# Mutating a minibinder against a phage GP46 family protein

The target was a phage GP46 family protein, possibly a single domain of it. Its binding site spanned a helical surface, a loop bearing two tryptophans, and strands with exposed arginines.

Target sequence: MGTDAAIDTLRGDYTGERIASLANAVYLRLMTPLGSWWGDTALGSRLHELAREKDVPRIRRLAAQYAEQALAPLLTDGRARAVTVTAAQPHDGRCILHVTVTDATGQQQTYTHPVRVA

The 82-residue starting minibinder: DPDDHMLYFIDYFHKLYKKLVKFVLKLLLSGALADPKKAKQKIIKFGNDEIDDHFGNKDPAGKKLLKAFVSEFASVVKKLIS

In the starting model, the binder's acidic N-terminal end faced target R94 and R116. Helix 1 then ran past target P114 and M31 to W37 and W38, while helix 3 lay over target N24, Y27, L28 and the same tryptophans. All structures and outcomes here were predicted by computation, and none was measured.

## Round 1: D11->V

D11->V scored below the starting design. Binder D11, on helix 1, had formed a salt bridge with target R116, and the variant had no reliable docking position. Valine lacks the charge to pair with arginine, which probably explained the drop.

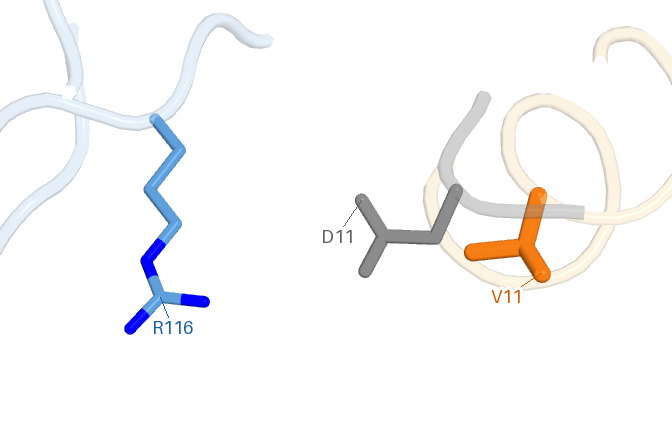
D11->V beside target R116, with the old side chain gray, the new one orange and target residues blue. Here and below, any dashes link polar atoms that lie close in one sampled model; the text counts only contacts that most of the models share.

## Round 2: D11->Y/E72->V

The modelled interaction got weaker with D11->Y/E72->V. The pair removed both the carboxylate facing target R116 and the helix 3 glutamate resting on target W37. No convincing complex emerged. Loss of the salt bridge was again a plausible cause, though E72->V may have contributed.

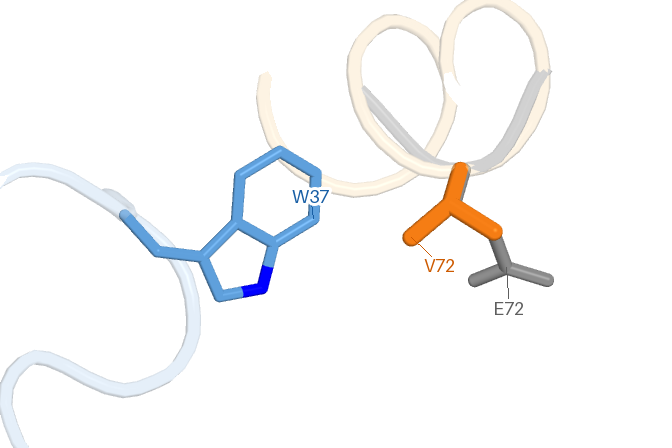
E72->V near target W37, with the variant laid onto the parent's pose.

## Round 3: Y17->F

Y17->F scored above the starting design and became the parent. The helix 1 tyrosine had lain against target S36 and W37, hydrogen bonding to the S36 backbone. Phenylalanine kept both neighbours without that bond, and the binder shifted. The hydroxyl may have cost more to bury than its bond repaid.

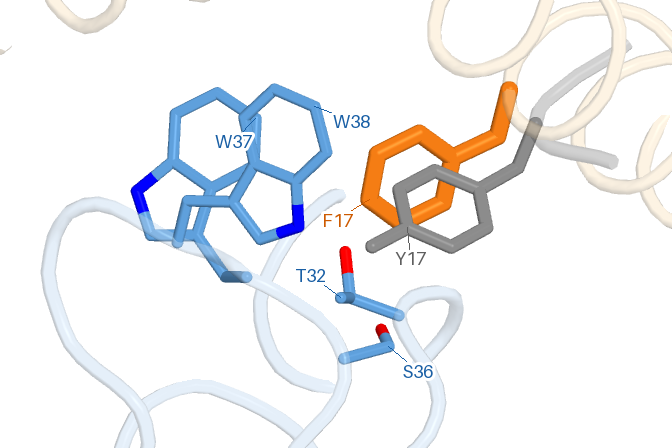
Y17->F among target T32, S36, W37 and W38.

## Round 4: D1->S/L80->Q

D1->S/L80->Q was expected to reduce affinity. The binder's terminal D1 had made a salt bridge with target R94, whereas L80 on helix 3 only grazed target W38. The variant could not be placed with confidence, and either the lost charge or the lost hydrophobic side chain could have been responsible.

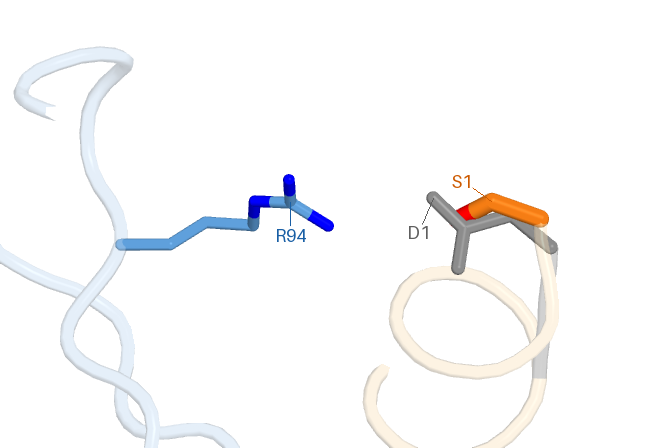
D1->S next to target R94.

## Round 5: D1->E/V24->M

With D1->E/V24->M, the design scored below the parent. Glutamate preserved the charge but held no consistent contact with the target, so the bridge to target R94 was lost. Methionine on helix 1 still met target W38, but nearby binder V21 no longer did. Either longer side chain may have upset a close fit.

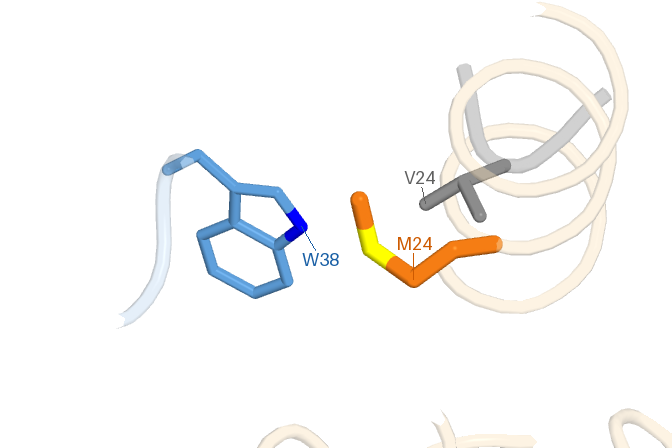
V24->M against target W38.

## Round 6: L7->M/F17->K

L7->M/F17->K made the modelled interaction far weaker. On helix 1, L7 had nestled among target R94, P114 and R116, and F17 had covered target S36 and W37. No dependable arrangement was found. A more flexible side chain at the first patch and a charge at the second were both possible liabilities.

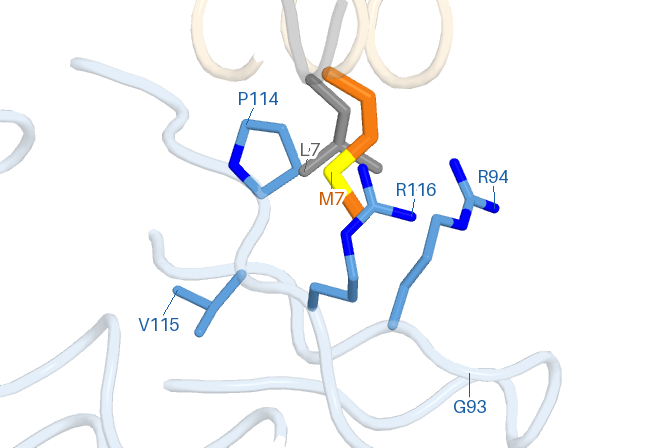
L7->M with target G93, R94, P114, V115 and R116.

## Round 7: L7->Q/A61->T

The L7->Q/A61->T variant scored far below the parent. Glutamine put a polar amide where leucine had met target P114 and the flanking arginines, while A61 on helix 3 had merely brushed target D8. Position 7 was thus the likelier cause, although the binding mode was unresolved and the mutations were not separated.

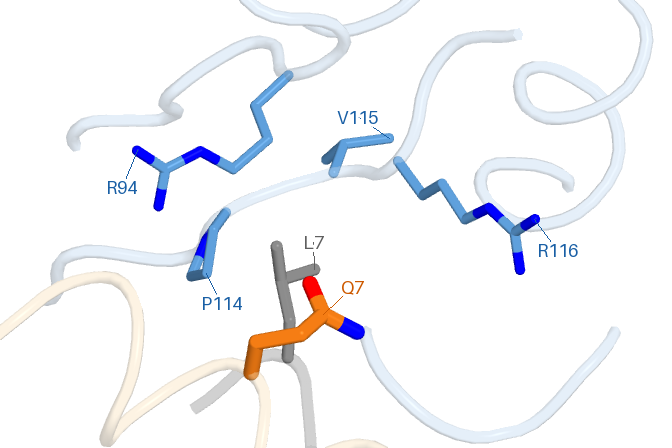
L7->Q facing target R94, P114, V115 and R116.

## Round 8: L7->H

On its own, L7->H was expected to reduce affinity sharply. A polar ring replaced the leucine lying among target R94, P114 and R116, and the binder's placement became uncertain. Together with the methionine and glutamine variants, this suggested that the patch preferred leucine's branched shape as well as its hydrophobicity.

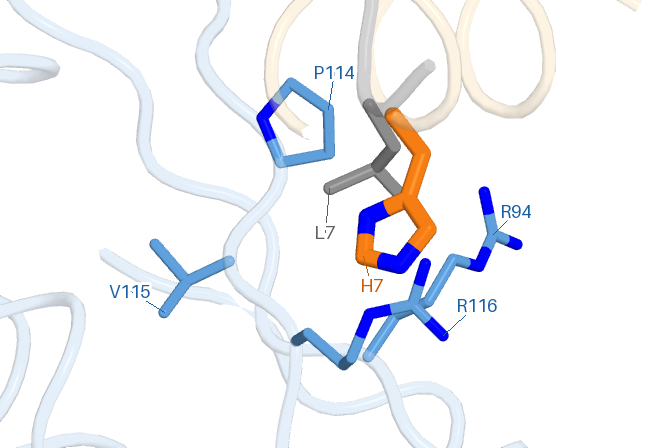
L7->H beside target R94, P114, V115 and R116.

## Round 9: D1->S/H14->Q

D1->S/H14->Q weakened the modelled interaction. Serine scarcely reached target R94, whereas glutamine on helix 1 preserved histidine's hydrogen bond to the target M31 backbone and its contact with P33.

As the binder moved, its I10, F17 and L65 gained contacts with target P114, T32 and L10, respectively. Binder D3 left target I96, and L65 left target N24 and Y27. The missing salt bridge offered the simplest explanation, but the rearrangement could also have mattered.

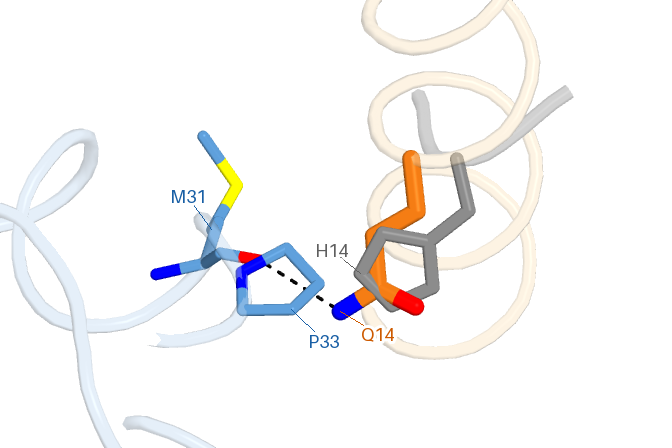
H14->Q alongside target M31 and P33.

## Round 10: M6->I/L65->V

Predicted affinity fell steeply with M6->I/L65->V. In the parent, M6 on helix 1 touched target P114, and L65 on helix 3 leaned on target N24 and Y27. The variant gave no trustworthy complex. Both replacements are beta-branched, with less reach and lower helix propensity, so both could have loosened the packing.

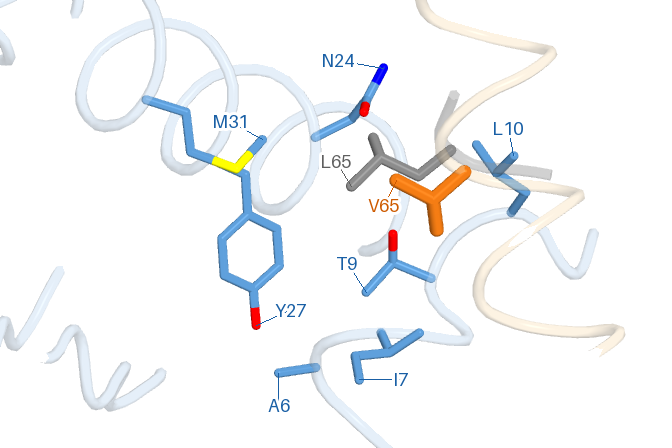
L65->V amid target residues including L10, N24, Y27 and M31.

## Round 11: Y8->D/F13->M

Y8->D/F13->M, both on helix 1, scored far below the parent. Binder F13 had covered target L28 and M31, while Y8 had no persistent target contact. With no clear docking, the cause remained open. Methionine gave up a broad aromatic face, and aspartate may have destabilized an already acidic stretch of helix.

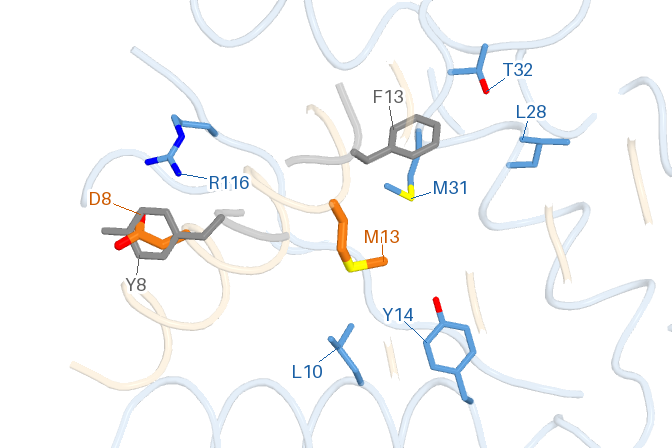
F13->M and Y8->D with target residues including L28, M31, T32 and R116.

## Round 12: D1->G

The single mutation D1->G was expected to reduce affinity. Glycine removed the side chain that paired with target R94, and the binder had no well-defined placement. This isolated position 1 and, alongside the serine and glutamate variants, suggested a preference for aspartate's charge and length.

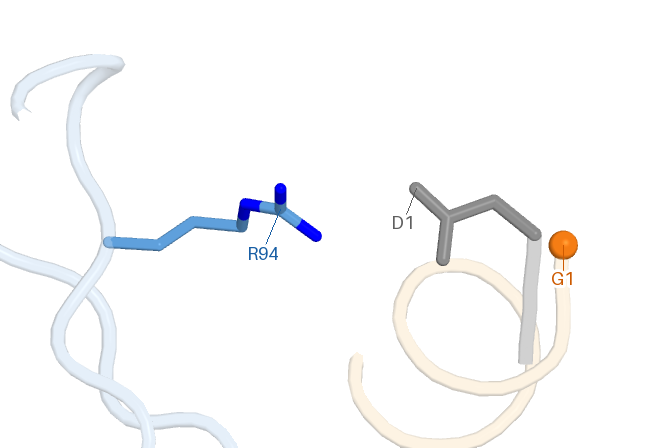
D1->G near target R94.

## Round 13: D4->K/E72->D

The modelled interaction weakened under D4->K/E72->D. On helix 1, lysine replaced a salt bridge to target R94 with a glancing contact between like charges. Binder E72 had rested on target W37, but the shorter aspartate only skimmed target D13, R18 and W37. The binder shifted, bringing L80 onto target W38 and taking L7 off target R116. Either mutation could have carried the cost.

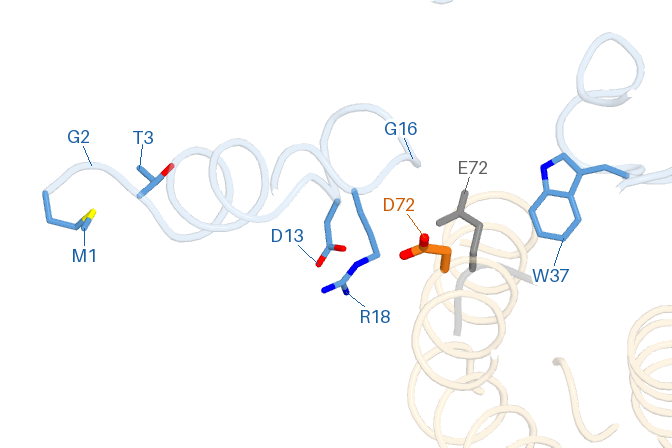
E72->D with target residues including D13, R18 and W37.

## Round 14: L65->V

L65->V alone scored below the parent. Leucine had reached target N24 and Y27, and valine was perhaps too short, though no reliable complex was available to confirm it. The loss was smaller than in round 10, implying that M6->I had added a penalty there.

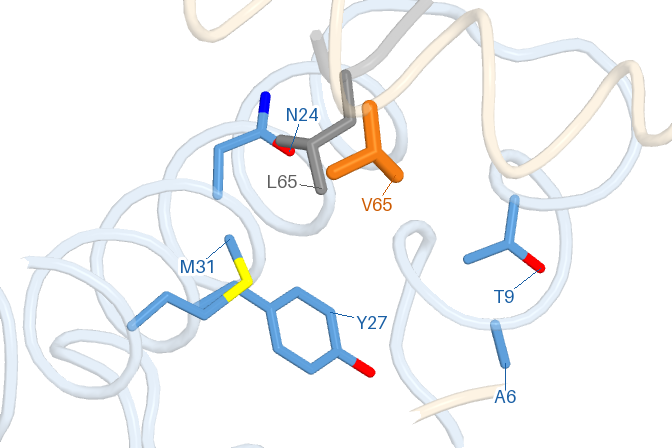
L65->V near target A6, T9, N24, Y27 and M31.

## Round 15: A61->K/L65->F

A61->K/L65->F left predicted affinity about unchanged and was not carried forward. Alanine had grazed target D8, and lysine found no lasting partner. Phenylalanine kept target Y27 and exchanged N24 for L28 and M31, while a shift brought binder L80 onto target W38. Position 65 seemed to tolerate a larger hydrophobic residue better than a smaller one.

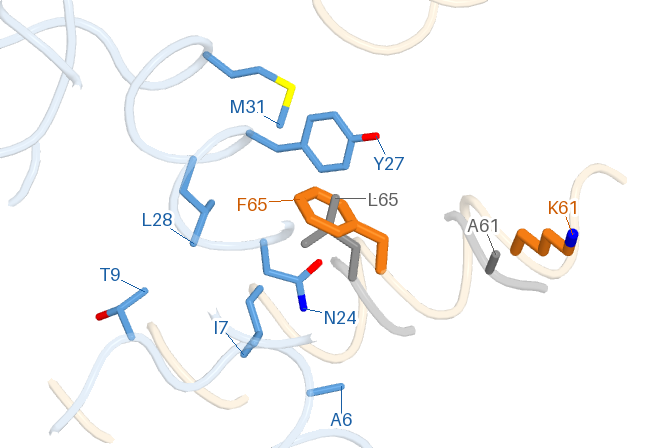
L65->F and A61->K with target residues including N24, Y27, L28 and M31.

## Round 16: F17->M/F69->I

F17->M/F69->I scored far above the parent, and both mutations were kept. Binder position 17 moved from target S36 and W37 to T32. On helix 3, position 69 gave up target W37, kept L28 and gained Y27 and M31. Removing two bulky rings near W37 may have let the helices settle into their new position, but neither mutation could be credited alone.

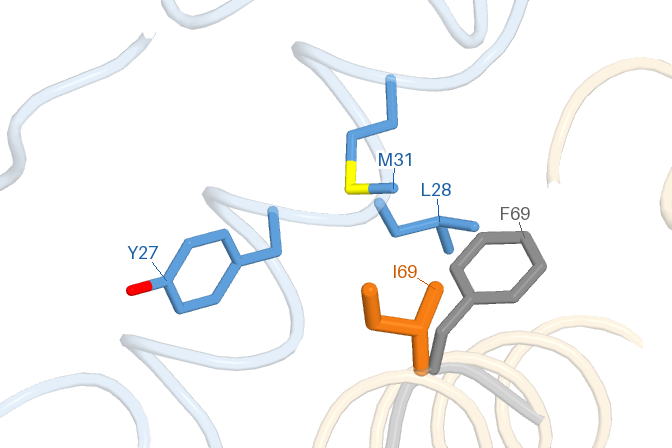
F69->I against target Y27, L28 and M31, with the old binder laid onto the new pose.

## The final design and what the target wants

The best design carried F69->I and a methionine at position 17, reached through Y17->F and then F17->M. It scored far above the start, with a confidently predicted interface.

Final sequence: DPDDHMLYFIDYFHKLMKKLVKFVLKLLLSGALADPKKAKQKIIKFGNDEIDDHFGNKDPAGKKLLKAIVSEFASVVKKLIS

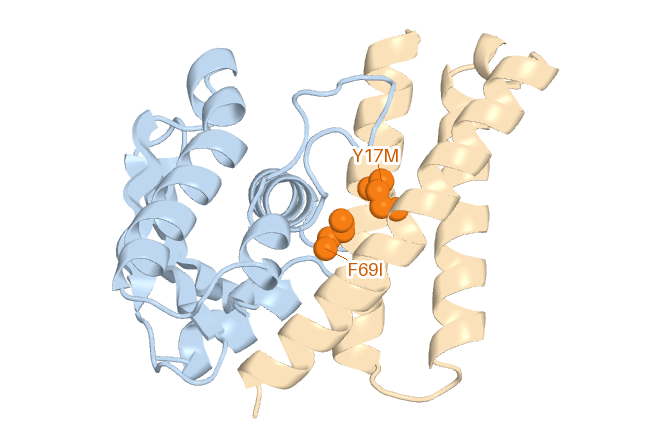
The final complex, with the target pale blue, the binder pale orange and side chains that differ from the start as orange spheres.

At the target's strands, the predictions favored aspartates at binder positions 1 and 4 for target R94 and at 11 for target R116, with leucine at 7 lying between the arginines. In the middle of the final model, hydrophobic binder M6, I10 and F13 surrounded target M31, while binder H14 hydrogen bonded to its backbone.

Farther along, the predictions favored methionine at binder position 17 paired with isoleucine at 69 over two aromatic rings, and a hydrophobic residue at least as large as leucine at 65. Target W37 and W38 were covered by binder V21, V24, L25, L28, F73 and V77, and binder E72 formed a salt bridge with target R79.

The predictions argued against removing the acids that faced the arginines, putting a polar residue at binder position 7, or shortening L65. Lysine at 4 or 17, isoleucine at 6, methionine at 13 and replacements of E72 also looked unfavorable, though each was tested only alongside another mutation.